Mutations in an antibody Fv modelled against a cyclophilin TM1367-like domain

The starting design is an antibody Fv that sits across a largely β-strand surface of a bacterial cyclophilin TM1367-like domain-containing protein. All structures and binding effects described here are model predictions, not experimental findings.

Target: MKTITMTTGAQTFEIELYDNPSAKALRQALPMDLSMSRWGGEYYGSISRRIPVHSEMTSWFKEGEVALWPDGNAFCIFFGPTPVSTDSRPKMASPGVPLGRIVRGSLEDLDAMGGSIRLTLT

Starting design: VH: QVQLQQWGAGLLKPSETLSLTCGVYGESLRLYKWSWVRQPPGKRLEWIGEIDYSGRTSYHPSLKSRVTISLDMSKNQFSLNLTSVTAADTAVYFCARIGPFFGQYMDPWGQGTLVTVSS VL: DIQMTQSPSFVSASVGDRVTITCRASQGIDDLLAWYQQKPGKAPKLVIYAASRLQSGVPSRFSGSGSGTEFTLTISSLQPEDFATYYCQHNFEGSSFGQGTKLEIK

This is the structural model for those sequences.
């Protein structure tokens, strides 16, 4: 079990990382602080360290999933459909690597947050 | 090629409501956020606020009580209302597109509308 | 609130000179900084985004650097069309602009 903590404001989330090389590389780069921007049902923020892409990619994600967006070297959090979604599922702007899922914390609290947030991964 | 064109009344009396509209041509409002910025004569640019495709807004704290930004998806337009204007609201007003990737930067901008609030 | 301070306020320079403009943020903003060029009577035009990325269509003599709180815009060889006012802008949770740097030809 590989679990990391995400905090933003007064809210704390637990993320269970998948067993893949990109998720491992992310965990090894912790701790990190990220400035996140909102895009529909998604927050994304550029990672200062390069995270290698070693895993199969997909464009469709589930609510509560976190992912790497290679085009921006960005950490992404999904909690609803994005502007490119064609149904209720989150869709990334271009293919990305699934990194894990939120197993503790409220997605409604994420959805209630504003256009920008600061978060810490530990 | 995307273009922003803006229109609205440029001369107001104190206490009136400033109302401007920005038309977006060449792309949908959906992928981006949309913003209003103003520039008083000889002064720096001042962000007023922004709106995303779902109607979520954020406003400058000093203007929050008087400002409303609205979006009309069917006309591919967004608008600015600023109530209870005074001479301090005299400025050139710009609309702008905020890109969603690599940060949130303003490109393109509308042509600007001078709004003068007379005494 | 994150405040942006530019220096210098004015630059007088000749065609061909190298010009550097500095922007300081009151708090760390990572690379969330843009530079705009504005000519009299015109809307601003994006030059640099994400601190160092050159906007499409902008000449390669423009470059940006910095992260955190200190940022620079550099024009490596000044051209007549570069006379304008330059603004930096942070784009995290709202936005604010620096006071501007007016670049004049000598």
């Amino acid at each position: 079990m590989k679990t990391i903590t995400m905090t933003t404001g007064a809210q704390t989330f637990e993320i269970e990382l998948y067993d893949n090389p990109s998720a491992k590389a992310l965990r090894q780069a912790l701790p990190m602080d990220l400035s996140m921007s909102r895009w529909g049902g998604e927050y994304y923020g550029s990672i200062s360290r390069r995270i290698p892409v070693h895993s199969e990619m997909t464009s469709w994600f589930k609510e509560g999933e976190v992912a790497l967006w290679p085009d921006g070297n960005a950490f992404c959090i999904f909690f609803g459909p994005t502007p490119v979604s064609t149904d209720s599922r989150p869709k990334m702007a271009s293919p990305g690597v699934p990194l894990g899922r939120i197993v503790r914390g409220s997605l409604e609290d994420l959805d209630a947050m504003g256009g920008s947030i600061r978060l810490t991964l530990t | 090629q995307v273009q922003l064109q803006q229109w609205g009344a440029g001369l107001l009396k104190p206490s009136e409501t400033l109302s401007l509209t920005c038309g977006v041509y060449g792309e949908s409002l959906r992928l981006y956020k949309w913003s209003w910025v103003r520039q008083p004569p000889g002064k720096r640019l001042e962000w007023i606020g922004e709106i995303d495709y779902s109607g979520r807004t954020s406003y400058h704290p000093s203007l929050k009580s008087r400002v409303t930004i609205s979006l009309d998806m069917s006309k591919n337009q967004f608008s600015l209302n600023l109530t209870s204007v005074t001479a301090a609201d005299t400025a050139v007003y710009f609309c702008a597109r905020i890109g969603p990737f690599f940060g949130q930067y303003m490109d393109p901008w509308g042509q600007g509308t001078l709004v003068t609030v007379s005494s | 609130d994150i405040q942006m301070t530019q220096s210098p306020s004015f630059v007088s320079a000749s065609v061909g000179d190298r010009v550097t403009i500095t922007c300081r943020a009151s708090q760390g903003i990572d690379d969330l900084l843009a530079w705009y060029q504005q000519k009299p009577g015109k809307a601003p035009k994006l030059v640099i985004y994400a601190a160092s990325r050159l906007q499409s269509g902008v000449p390669s003599r423009f470059s940006g650097s910095g992260s955190g709180t200190e940022f620079t815009l550099t024009i490596s060889s000044l051209q007549p069309e570069d006379f304008a006012t330059y603004y930096c802008q942070h784009n995290f949770e709202g936005s604010s602009f620096g006071q501007g740097t007016k670049l004049e030809i000598k």

Numbering runs sequentially along each chain, and binder residues are marked VH or VL. In CDR-H3, VH P100 and F101 rest on target W39, with F101 also reaching target W69 and A93. VH R30, L31 and Y53 gather around target loop residue P83, while VH R56 lies against target R38 and forms a salt bridge with target D111. VL F92 covers target S35 and S116 to R118.

Variant 1. VL F92Y adds a hydroxyl to the CDR-L3 ring that lies against target S35, S116, I117 and R118. Per the model, binding moves sharply downward relative to the starting design, which remains the current lead. No reliable pose emerges. A closely fitted ring may leave no room for a hydroxyl, or no partner for it.

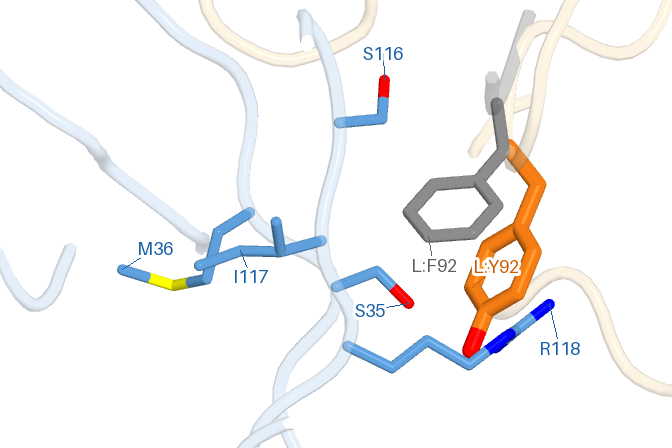
VL F92Y overlaid on the earlier pose near target S35 and S116 to R118, with the old side chain gray, the new one orange and target residues blue. These views use one predicted model apiece and draw its polar contacts as dashes; the description keeps to bonds found in a majority of the models.

Variant 2. Consider VH K33S + VL F92H + VL E93L. VH K33 grazes target G115, VL F92 covers the patch just described, and the VL E93 backbone hydrogen-bonds to target S116. Predicted affinity is greatly lowered relative to the current lead, and the binder cannot be placed with confidence. A smaller, more polar ring at VL 92 is a plausible cause, but the mutations are not separated.

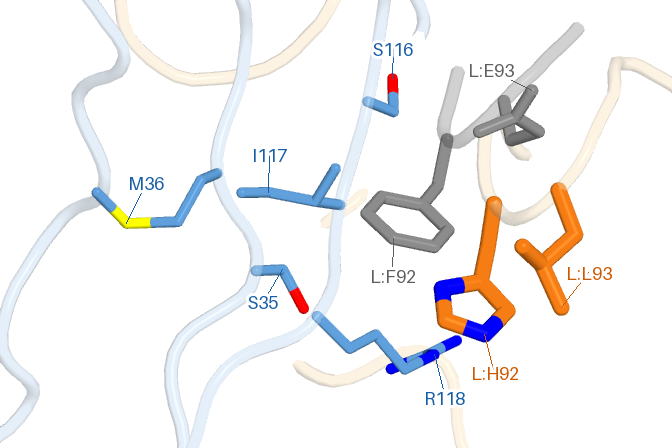
VL F92H + VL E93L overlaid on the earlier pose near target S35, M36 and S116 to R118.

Variant 3. VL L32V shortens a CDR-L1 side chain in marginal contact with target S35. With it applied, predicted binding is reduced, and the pose becomes uncertain. Valine may be too small to fill this space at the edge of the interface.

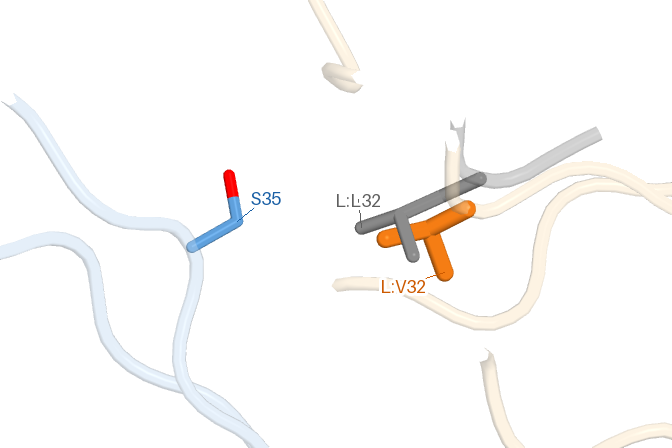
VL L32V beside target S35.

Variant 4. VH G103N adds a side chain to a CDR-H3 glycine that only brushes target Y44. Modelled binding moves far downward from the current lead, with no dependable pose. So faint a contact does not explain the loss; the loop may need glycine's compactness or backbone freedom.

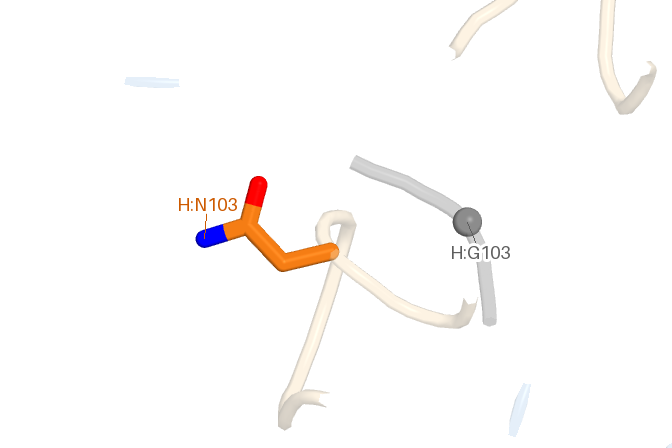
VH G103N overlaid on the earlier pose, with no target residue close enough to be drawn.

Variant 5. Consider VH L31G + VH F101Y + VH Q104N. VH L31 touches target P83 and hydrogen-bonds to target W39 through its backbone, VH F101 rests on target W39, W69 and A93, and VH Q104 lies against target S37. Computed affinity is much lower than the current lead's, and no pose is trustworthy. Removing the leucine side chain or adding a hydroxyl in an aromatic pocket could each weaken nonpolar packing.

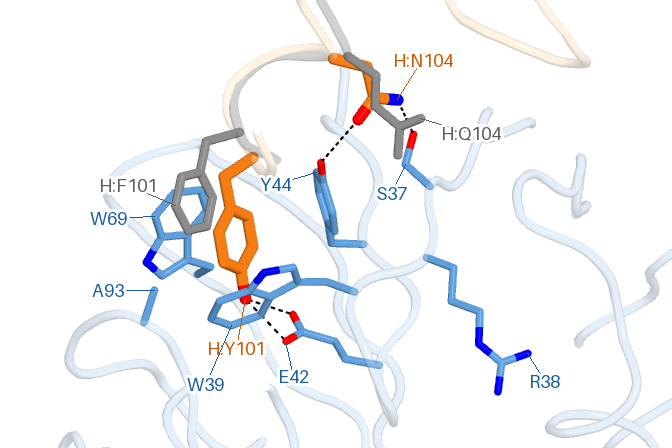
VH F101Y + VH Q104N among target S37, W39, Y44, W69 and A93.

Variant 6. VH F102H replaces a CDR-H3 ring that skims helical residues D71 and G72 of the target. With it applied, binding is expected to be roughly maintained, and the current lead stays. Histidine settles against target D71, and VH Q104 gains a hydrogen bond to target Y44. This position seems to accept either a polar or a nonpolar ring.

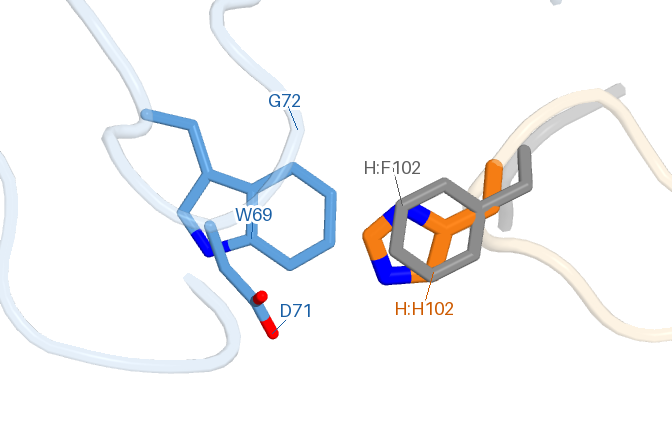
VH F102H near target W69, D71 and G72.

Variant 7. VL L32I moves the branch point of the side chain that grazes target S35. Per the model, binding moves upward, and this variant becomes the current lead. Isoleucine lightly touches target S35 and S37. In CDR-H3, VH F101 now meets target Y44, VH F102 meets target D71, and VH Q104 hydrogen-bonds to target Y44. The benefit may be indirect, with isoleucine keeping the bulk that valine lacks while helping to seat the heavy-chain loop.

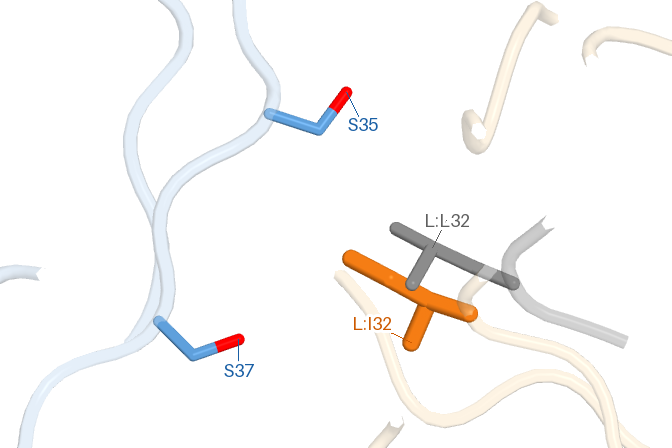
VL L32I beside target S35 and S37.

Variant 8. Consider VH R56K + VL D31G + VL F92M. In the current lead, VH R56 sits near the like-charged target R38, VL D31 brushes target S46, and VL F92 still covers target S35 and S116 to R118. Predicted affinity is greatly lowered, and the model finds no convincing placement. Flexible methionine may substitute poorly for a flat ring, although the other mutations could also be responsible.

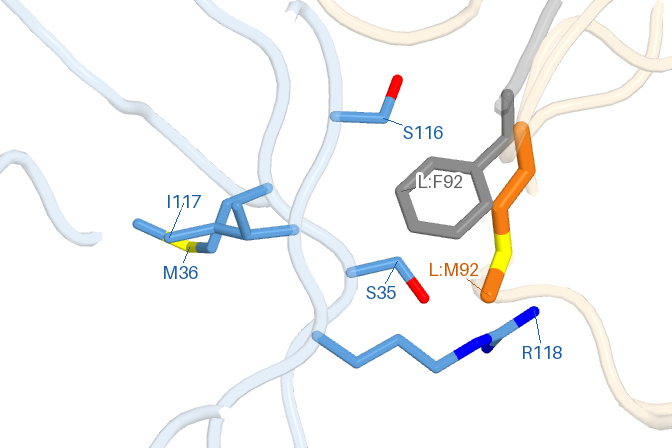
VL F92M overlaid on the earlier pose near target S35, M36 and S116 to R118.

Variant 9. In VH S28P + VH Q104N + VL D30S, the outgoing VH S28 has no lasting target contact, VH Q104 hydrogen-bonds to target Y44, and VL D30 lies against and hydrogen-bonds to target S35. With these applied, predicted binding is enhanced, and all are carried forward. VH N104 hydrogen-bonds to both target S37 and Y44, VL S30 only skims target S35 and S46, and VH P28 stays clear of the target. The backbone hydrogen bond to target Y44 passes from VH P100 to F101. VL F92 reaches target M36, while VL Q27 loses a hydrogen bond to target R118. The shorter amide may fit better between the target's hydroxyls, but its contribution is not isolated, and it also appeared in variant 5.

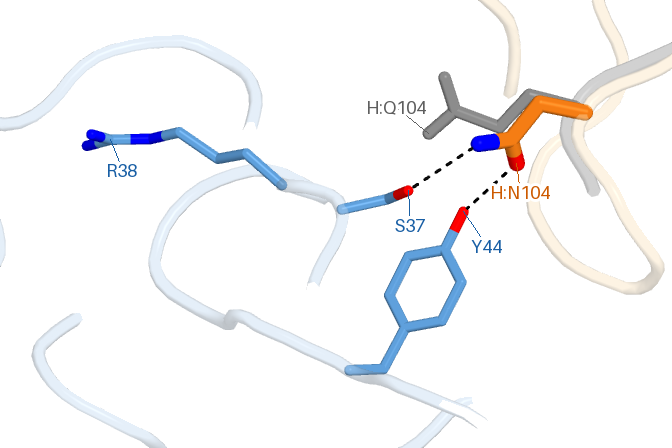
VH Q104N near target S37, R38 and Y44.

Variant 10. VH R56N removes the CDR-H2 positive charge that lies against target R38. Modelled binding moves downward relative to the current lead. Asparagine makes no persistent target contact, although VL Q27 regains its hydrogen bond to target R118. Arginines can pack together despite their charge, and that contact may be worth more than relief from repulsion.

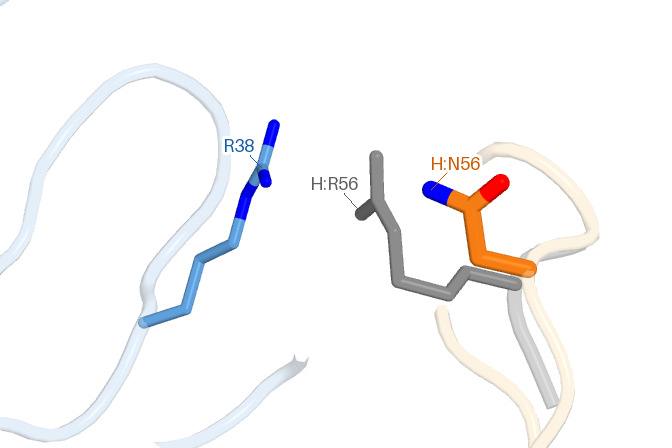
VH R56N beside target R38.

Variant 11. Consider VL I32N, which puts an amide where isoleucine lightly touches target S35 and S37. Expected affinity falls far below that of the current lead. Asparagine grazes only target S35. VH N104 loses its hydrogen bond to target Y44, while the VH P100 backbone regains one. Nonpolar bulk here may help hold CDR-H3 in position.

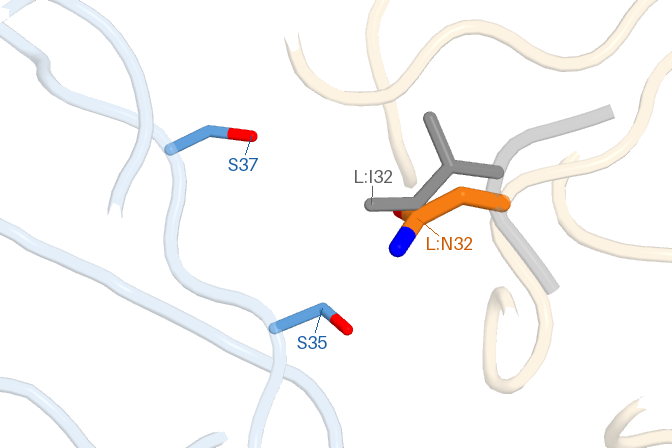
VL I32N beside target S35 and S37.

Variant 12. VL I32T gives the same neighbor of target S35 and S37 a smaller, hydroxyl-bearing side chain that is still β-branched. With it applied, predicted binding is sharply reduced. Threonine has no stable target contact, and the backbone hydrogen bond to target Y44 reverts from VH F101 to P100. Taken with valine and asparagine, this suggests that branching helps only in a side chain that is large and hydrophobic enough.

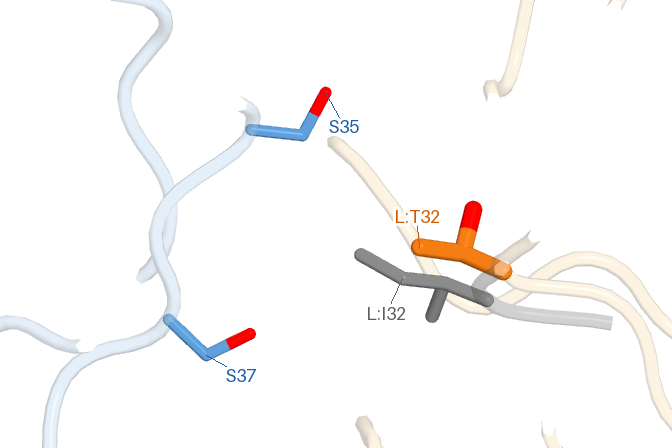
VL I32T beside target S35 and S37.

Variant 13. VH L31V + VH P100I + VH F101D alters residues that all engage target W39. VH L31 also touches target P83, and VH F101 contacts target Y44, W69 and A93. Per the model, binding moves steeply downward from the current lead, and no credible pose remains. A carboxylate among aromatic rings is probably costly, but losing the rigid proline or shortening the leucine may contribute.

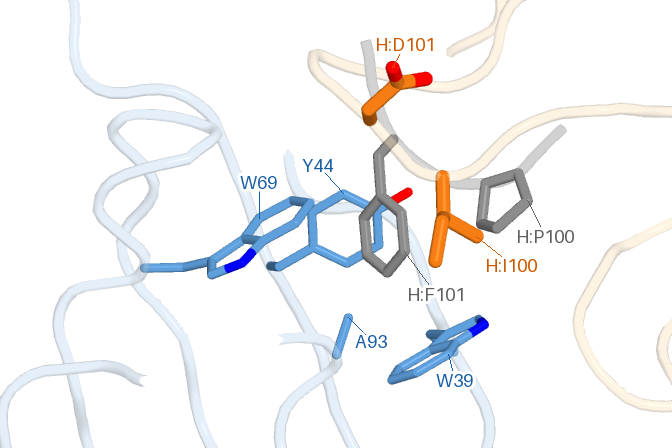
VH P100I + VH F101D among target W39, Y44, W69 and A93.

Variant 14. Consider VH G99V + VH Y105R + VL E93L. Neither VH residue, both in CDR-H3, makes regular target contact, while VL E93 forms a salt bridge with target R118 in the current lead. Predicted affinity is raised, and all the mutations are kept. VL L93 rests against target S116 and hydrogen-bonds to it through the backbone, VL Q27 again bonds to target R118, and VH V99 and R105 remain out of contact. The new contacts may offset the lost salt bridge, or the VH mutations may shape the loop. VL E93L was also part of variant 2 and is never tested alone.

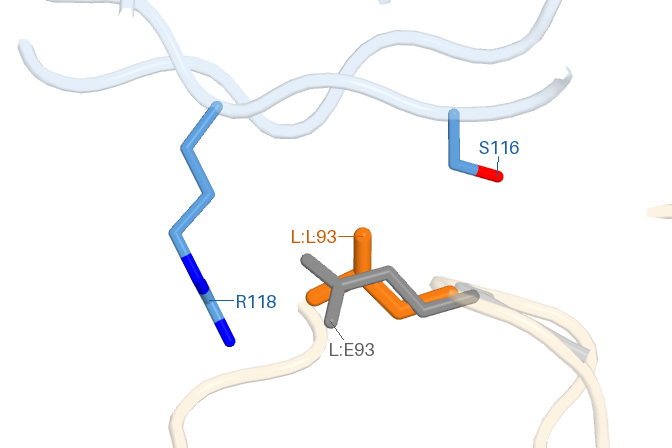
VL E93L near target S116 and R118.

Variant 14 is the best design overall, with a confidently modelled interface and predicted binding far better than at the start. It carries VH S28P + G99V + Q104N + Y105R and VL D30S + L32I + E93L.

Final design: VH: QVQLQQWGAGLLKPSETLSLTCGVYGEPLRLYKWSWVRQPPGKRLEWIGEIDYSGRTSYHPSLKSRVTISLDMSKNQFSLNLTSVTAADTAVYFCARIVPFFGNRMDPWGQGTLVTVSS VL: DIQMTQSPSFVSASVGDRVTITCRASQGISDILAWYQQKPGKAPKLVIYAASRLQSGVPSRFSGSGSGTEFTLTISSLQPEDFATYYCQHNFLGSSFGQGTKLEIK

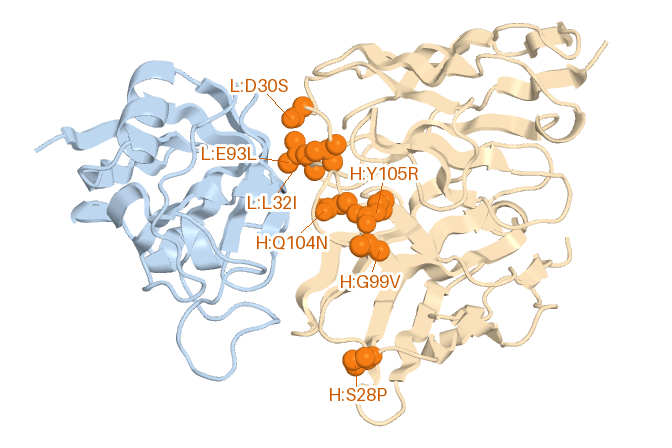
The whole final complex, with the target pale blue, the binder pale orange and side chains that differ from the start as orange spheres.

For this target, the predictions favor phenylalanine at two sites: VH 101, among target W39, Y44, W69 and A93, and VL 92, over target S35 and S116 to R118. Every variant that replaces either ring fares far worse, though only VL F92Y is tested alone. Around them, the favored design has VH P100 on target W39, VH R30, L31 and Y53 around target P83, and hydrogen bonds from VL Q27 and G28 to target R118. VH N104, bridging target S37 and Y44, and VL L93, against target S116, are each supported only in combination with other mutations.

The predictions also favor isoleucine at VL 32, glycine at VH 103 and arginine at VH 56, while VH 102 accepts phenylalanine or histidine. They argue against a hydroxyl on the VL 92 ring, smaller or polar residues at VL 32, and shortening VH R56 merely to remove a like charge.